Interviewer: The target is an acyl carrier protein from Paraburkholderia: MSTPTSIEDRVKKVIREQMAIYGSFAPDAISNDFSLADDAGFDSLDRVEVAIGLESEFGIEIEDTVVWAMTTVQDAINAVTNAQGVSA

The starting binder is a nanobody: DVQLVESGGGSVQAGGSLRLSCAASGRGIIIFISAWFRQAPGKEREFVVAILWRNGYTSYADSVKGRFTISVDNAKDTVYLQMNSLKPEDTAVYYCAARAGTSDSSKGRLYWGLGTQVTVSS

The two are predicted to dock like this:
């Protein structure tokens, strides 16, 4: 990867972009256990948009069972790494 | 404001096909993402499929892959769901959802349709 230092940073970028419609958020406040529903305030369509954003960012396909199981930032990171290890 | 109107629901025998439409209305609207969800009696609403209007990227629930196809008609601000090889388990109210606005520099707002009943009998 050329510019972002980690998959974690790129995943957090996608999540921050989705959060931006609700206002500004402190970038370094997003921990890996940050809850998509409780902390980010995402509804079901927001989660779908995050999944699609991750697929576009990384050039991968994420299974729907994994999308439904993504509750934290760490889950999103895991979804990406697993899909890259299997689908790429 | 955007209004979403679903149509095309109905009753069909297992193995049959239906095509749902979801027309978006409003002045100067830009649709960013459209999705279909469904809810069977006594069950939670579940994701079926979504499409990004900008680039055509799609995401399908595993249970409908290969049987359902989403498409858009930009000229009519309409999204379609072609449902083939229908099974009784596809019986549900199907809801159209979209995020739309009047500027491509903002995310827009989430809108839901009122739903259309699909019934698949064996």

Where is the site?

Designer: It is mostly helical. The target offers hydrophobic side chains, including Y22, L45, V48, I52 and W68, among acidic ones such as D46, E49, E55 and E61. Numbering runs sequentially along each chain, not by an antibody scheme. The structures are models, so every effect on binding is a prediction. The starting nanobody has no reliable placement on the target.

Interviewer: What does Y57L/S59K do in the binder's CDR2?

Designer: It is computed to be strongly favorable and becomes the parent, the design that further edits build on. The nanobody now settles into place, with L57 against the target's I52. K59 lies along the target's A51, I52 and E55, forms a salt bridge with E55 and hydrogen-bonds to the backbone of I62. Lysine's greasy stem and charged tip suit this mixed surface, though the pair shares the credit.

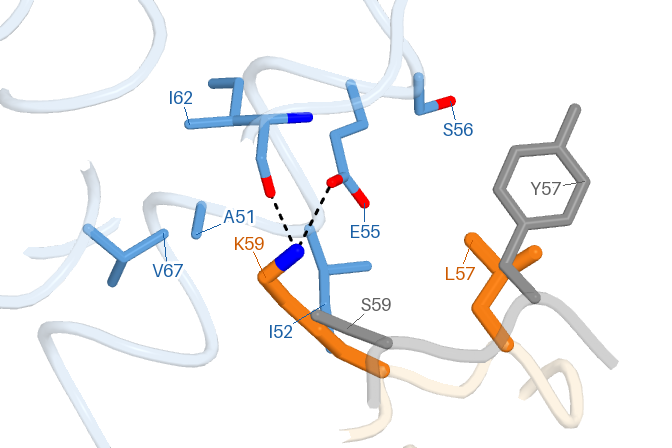
Y57L/S59K near the target's I52, E55 and I62, with old side chains gray, new ones orange and target residues blue. Here and below, any dashes link polar atoms that lie close in one sampled model; some don't hold up in repeat predictions, and the text doesn't count them.

Interviewer: And R99Y/S105N in CDR3?

Designer: That variant is computed to be unfavorable. The binder's R99 forms salt bridges with the target's D43 and D46. Tyrosine trades them for contact with Y22 and L45 and a hydrogen bond to D46. Position 105 has no lasting contact either way, so losing the positive charge is the likelier cause.

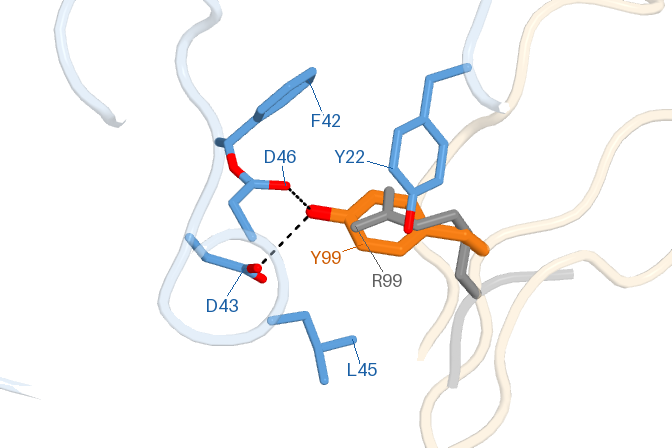
R99Y beside the target's Y22, D43, L45 and D46.

Interviewer: How about I33V/A98F, in CDR1 and CDR3?

Designer: The pair is computed to be neutral, so the parent stays. Valine keeps isoleucine's contacts with the target's L45 and E49. The binder's A98 only grazes L45, and phenylalanine finds no consistent partner, so its bulk adds no interface.

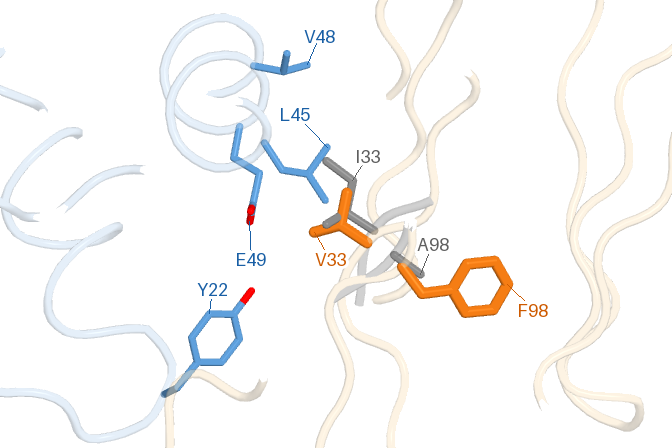
I33V/A98F near the target's L45, V48 and E49.

Interviewer: What happens with L52I/K59A?

Designer: It is computed to be strongly unfavorable. At binder position 52, isoleucine meets the target's E49 and I52 just as leucine does. A59 retains only the target's I52, giving up the salt bridge and backbone hydrogen bond. That looks like the main loss, although the altered branching at 52 may contribute.

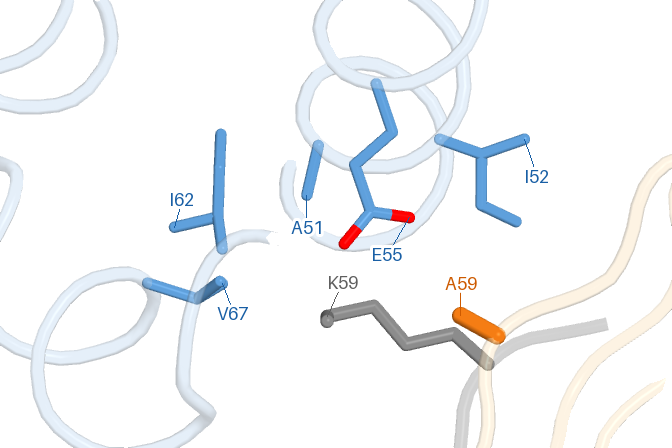
K59A facing the target's A51, I52, E55 and I62.

Interviewer: What about A35L/S105T, in CDR1 and CDR3?

Designer: The effect is computed to be very unfavorable, and the binder loses its defined placement. In the parent, A35 lightly brushes the target's L45, while S105 has no regular partner. Leucine may crowd the interface, but this variant cannot separate the edits.

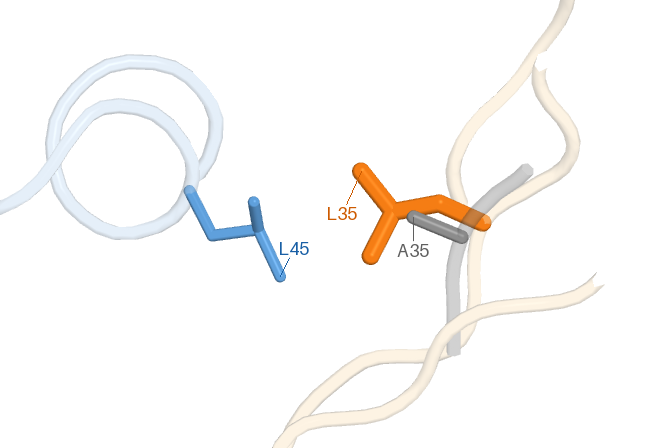
A35L next to the target's L45.

Interviewer: And A35L alone?

Designer: By itself it is computed to be strongly unfavorable too. Leucine makes fuller contact with the target's L45 than alanine does, yet the design suffers. I infer that there is room only for a small side chain here.

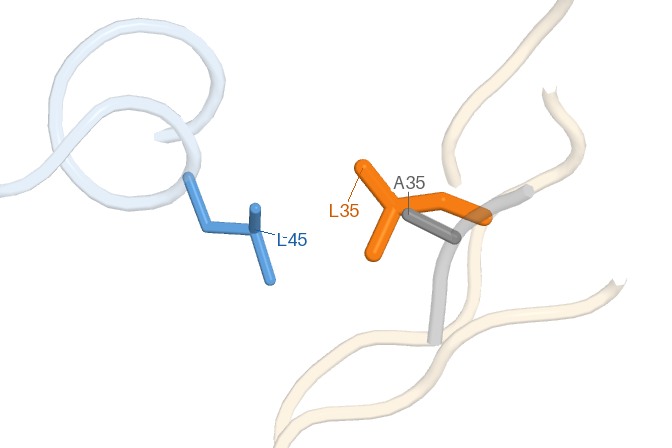
The single edit A35L with the target's L45.

Interviewer: How does K59S/S106P fare?

Designer: This variant is computed to be heavily unfavorable, with no dependable binding arrangement. Serine is too short to reproduce lysine's links to the target's E55 and I62. The binder's S106 has no stable contact to lose, but proline could still reshape CDR3.

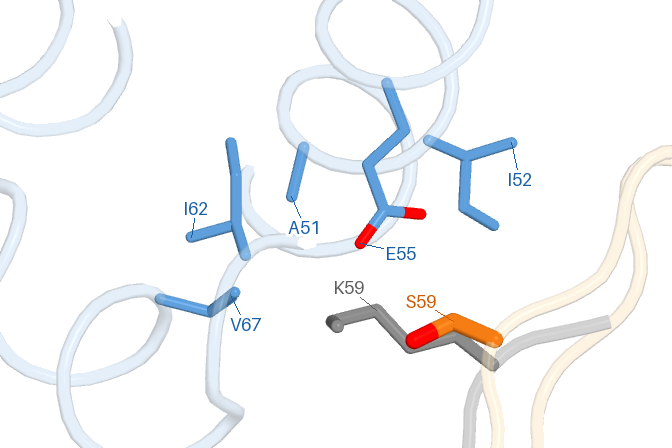
K59S near the target's I52, E55 and I62.

Interviewer: What does R99K do?

Designer: It is computed to be favorable, and this variant becomes the parent. Arginine bridges the target's D43 and D46, whereas lysine keeps the D46 bridge and rests against Y22. A close approach between the binder's D62 and the target's E63, both negative, also disappears. That happens in unsuccessful variants too, so combining charge with contact on the tyrosine seems the better explanation.

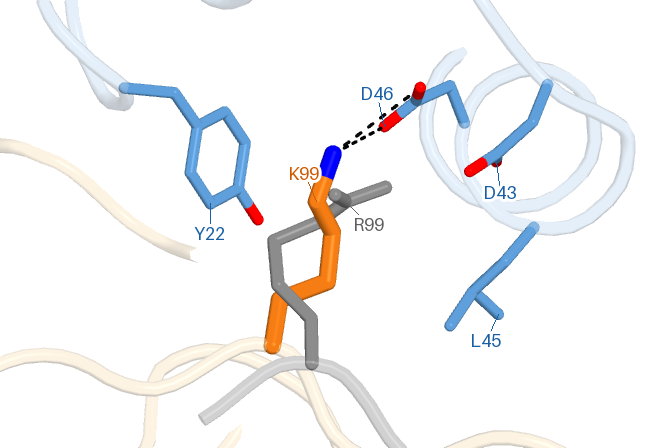
R99K among the target's Y22, D43 and D46.

Interviewer: Suppose CDR2 takes two aromatics, L52Y/K59F?

Designer: Together they are computed to be strongly unfavorable. The binder's Y52 keeps leucine's contacts and adds a hydrogen bond to the target's E49. F59 spreads over a wider patch, including the target's V48, D64 and V67, but loses both of lysine's polar links. The binder's F32 also leaves the target's Y22. Broader coverage apparently cannot make up for these changes.

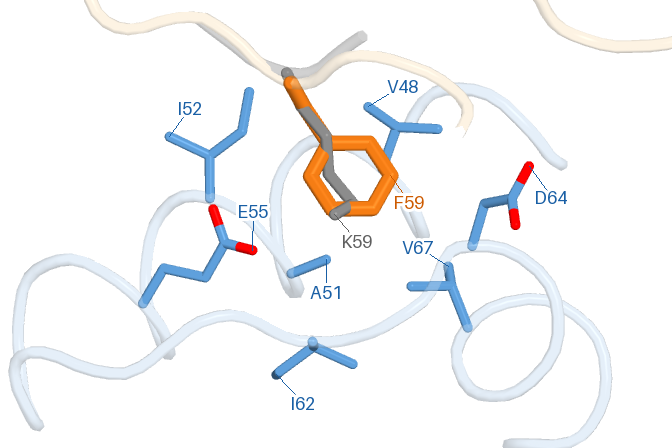
K59F against the target's V48, I52, E55, D64 and V67.

Interviewer: And A35L/K59Q?

Designer: That combination is computed to be very unfavorable, leaving no trustworthy placement. Glutamine can donate hydrogen bonds but has no charge to pair with the target's E55. Since A35L is damaging alone, glutamine's own cost remains unclear.

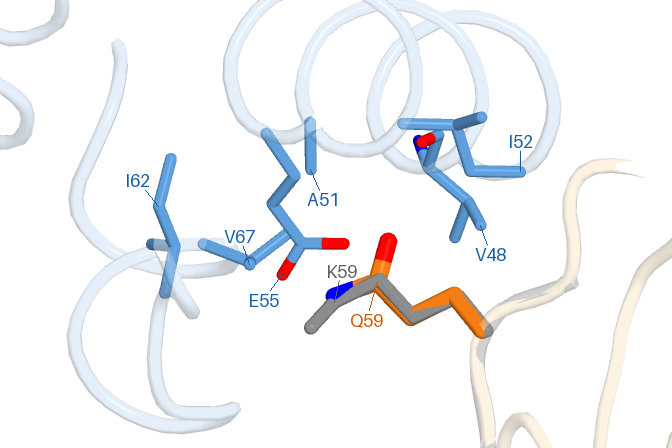
K59Q laid onto the parent's pose, near the target's I52, E55 and I62.

Interviewer: What comes of F32Y/I33F in CDR1?

Designer: The result is computed to be unfavorable. Binder position 32 stays against the target's Y22. F33 keeps the contacts with the target's L45 and E49 and extends to V48 and I52. The ring may be too bulky, or the new hydroxyl at 32 poorly accommodated; the contacts do not settle it.

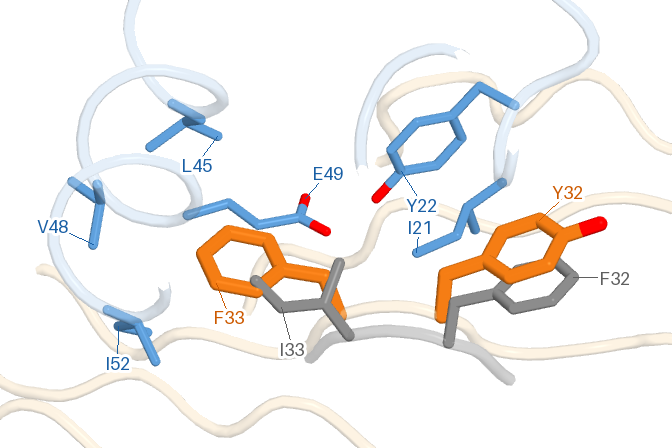
F32Y/I33F beside the target's Y22, L45, V48, E49 and I52.

Interviewer: What about K59S on its own?

Designer: Alone, it is computed to be strongly unfavorable. Serine touches just the target's I52, losing A51, the E55 salt bridge and the hydrogen bond to the I62 backbone. This isolates the lysine's value, which probably comes from reach and charge together.

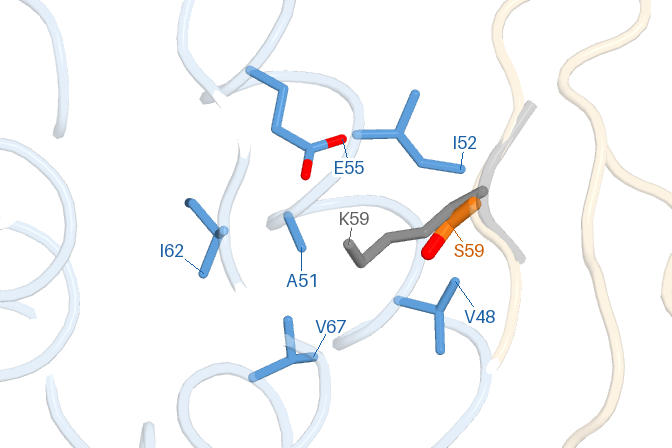
The single edit K59S facing the target's A51, I52, E55 and I62.

Interviewer: And L52F?

Designer: This edit is computed to be sharply unfavorable. Phenylalanine meets the same target residues as leucine, E49 and I52, and the binder's K99 gains contact with the target's L45. Those contacts do not explain the drop. Leucine's shape may simply fit better against the helix.

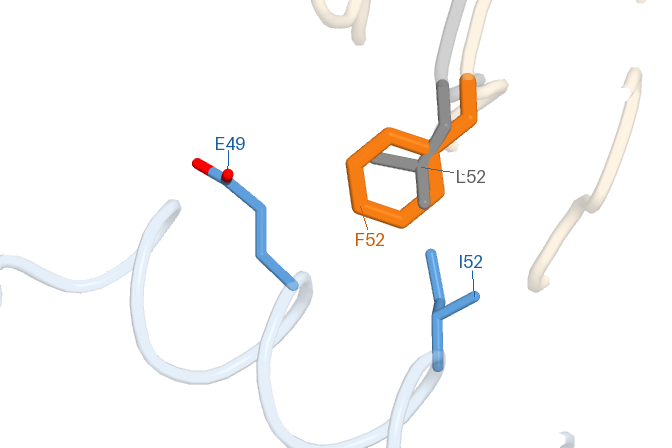
L52F against the target's E49 and I52.

Interviewer: How does S34A/K59S turn out?

Designer: It is computed to be strongly unfavorable, and the nanobody has no settled position. The binder's S34, in CDR1, makes no sustained target contact in the parent. Removing K59 is already costly alone, so little can be inferred about the alanine.

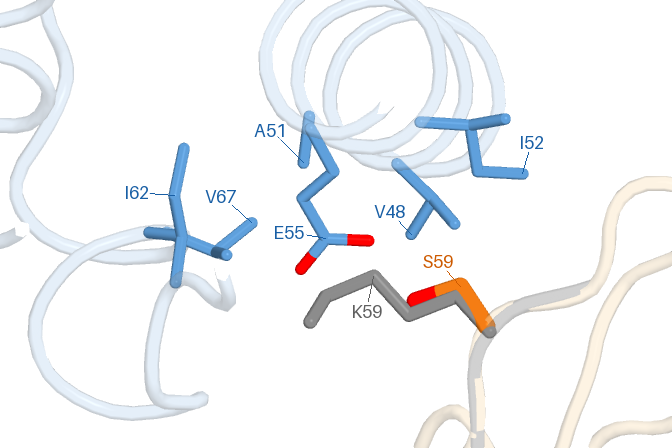
K59S overlaid on the parent's pose, near the target's I52, E55 and I62.

Interviewer: What does L57D/T58R do in CDR2?

Designer: The pair is computed to be favorable and is carried forward as the parent. Binder position 57 exchanges hydrophobic contact with the target's I52 for a hydrogen bond to S56. T58 skims the target's I52 and E55, while R58 skims only I52. Aspartate's new bond is a plausible gain, and arginine may offset its charge near an acidic surface, but neither edit is isolated.

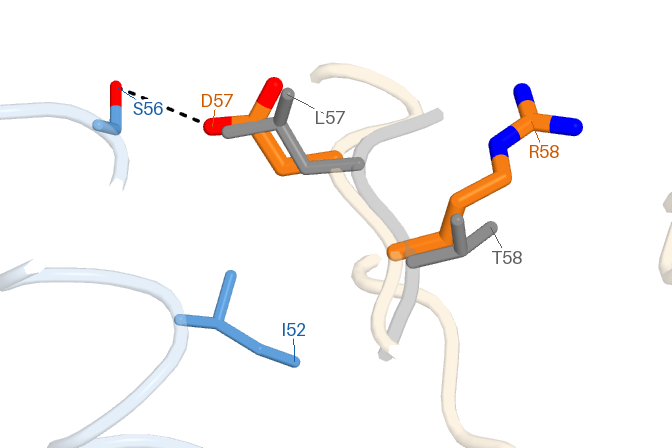
L57D/T58R near the target's I52 and S56.

Interviewer: And D57Y/K99R, restoring two starting residues?

Designer: That reversion is computed to be very unfavorable. Y57 gives up the bond to the target's S56, instead touching I52 and hydrogen-bonding to E55. R99 pairs with the target's E49 in place of D46 and lacks lysine's contact with Y22. The binder's F32, A35 and L52 lose contacts as well, while its F37 gains some, suggesting that the whole interface shifts.

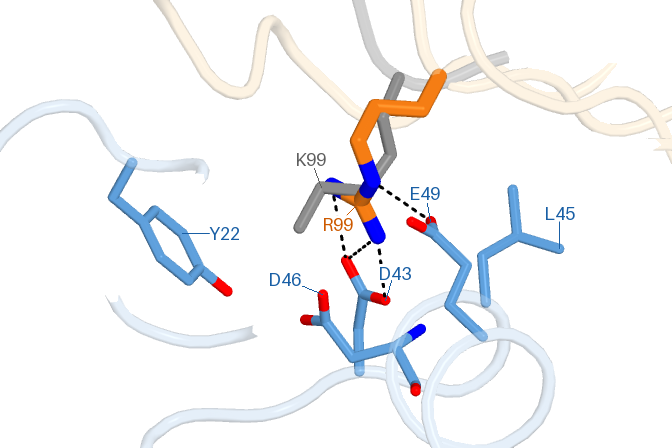
K99R among the target's Y22, D46 and E49.

Interviewer: How about A50S/K107R, in CDR2 and CDR3?

Designer: They are computed to be strongly unfavorable together. The binder's A50 sits lightly against the target's L45, V48 and I52, and serine still grazes the latter two. R107 leans on the target's Y22, which lysine scarcely reaches. Meanwhile, the binder's A35 loses the target's L45, and its D57 loses S56. A hydroxyl beside that hydrophobic patch could be costly, though arginine may also disturb the fit.

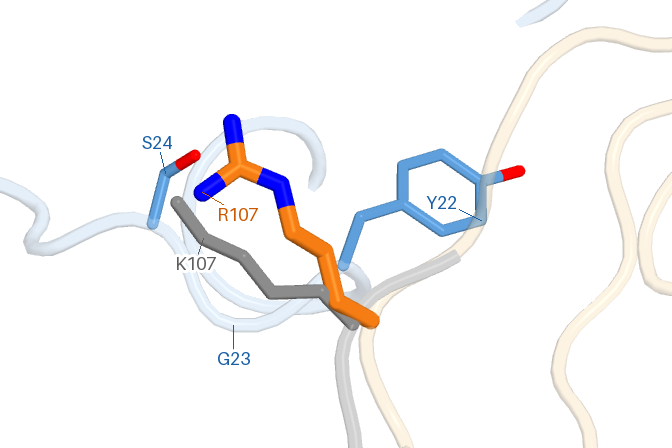
K107R near the target's Y22 and G23.

Interviewer: What happens with I33K/D57Y?

Designer: This variant is computed to be heavily unfavorable. K33 stays against the target's L45 and forms salt bridges with D46 and E49, while Y57 swaps the S56 bond for contact with I52. The binder's K99 loses the target's Y22. K33 might compete with K99 around D46, but D57Y is an equally possible cause. Extra salt bridges do not guarantee a better design.

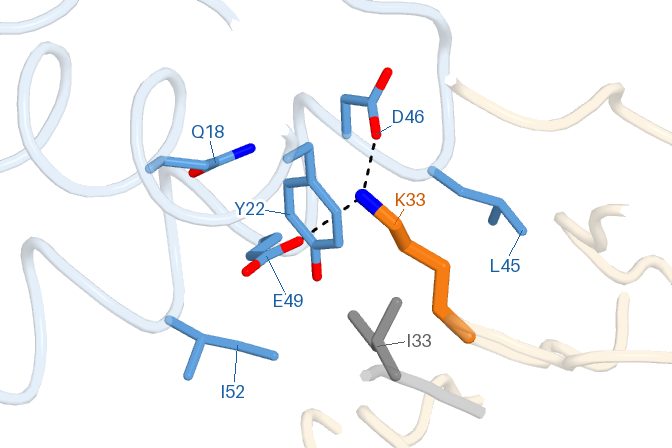
I33K beside the target's L45, D46 and E49.

Interviewer: And A35M?

Designer: It is computed to be strongly unfavorable. Alanine touches the target's L45, and methionine extends to V48 as well. However, the binder's I33 loses L45 while its F37 gains it. As with leucine, the longer side chain seems to disrupt a snug fit.

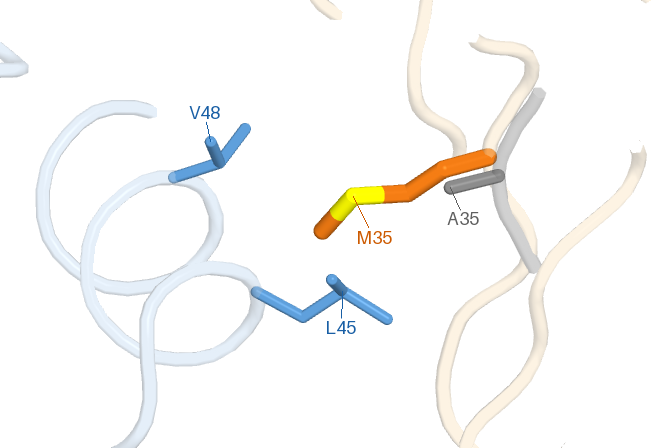
A35M with the target's L45 and V48.

Interviewer: Which design comes out best overall?

Designer: The parent carrying Y57D/T58R/S59K/R99K relative to the start. It is computed to be far more favorable than the starting nanobody, with moderate confidence in its modeled interface.

Its sequence is: DVQLVESGGGSVQAGGSLRLSCAASGRGIIIFISAWFRQAPGKEREFVVAILWRNGDRKYADSVKGRFTISVDNAKDTVYLQMNSLKPEDTAVYYCAAKAGTSDSSKGRLYWGLGTQVTVSS

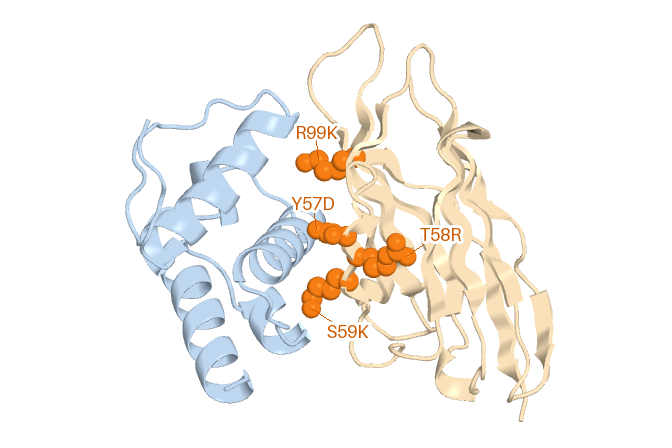
The whole final complex, with the target pale blue, the binder pale orange and side chains that differ from the start as orange spheres.

Interviewer: What does this target want from a binder?

Designer: The predictions favor a close hydrophobic fit with two well-placed lysines. The binder's K59 has the strongest support, lying across the target's A51 and I52 to reach E55 and the I62 backbone. The binder's K99 combines contact with the target's Y22 and a salt bridge to D46. Aspartate at 57, bonded to the target's S56, is favored in company with R58.

For the hydrophobic part, the binder's F32 covers the target's I21 and Y22, its I33 and A35 meet L45, and its L52 lies against E49 and I52. Valine appears tolerated at 33. Framework contacts are present but untested by edits: the binder's F47 meets the target's V48 and W68, and its K65 pairs with E61. The binder's D62 hydrogen-bonds to the target's D64 despite negative charges nearby.

The predictions argue against replacing K59 with short or uncharged residues, enlarging A35, or putting an aromatic ring at binder position 52. Bulk or charge at 33, tyrosine at 57 and serine at 50 are also suspect, though only from paired edits. On this surface, preserving the fit is predicted to matter more than adding contacts.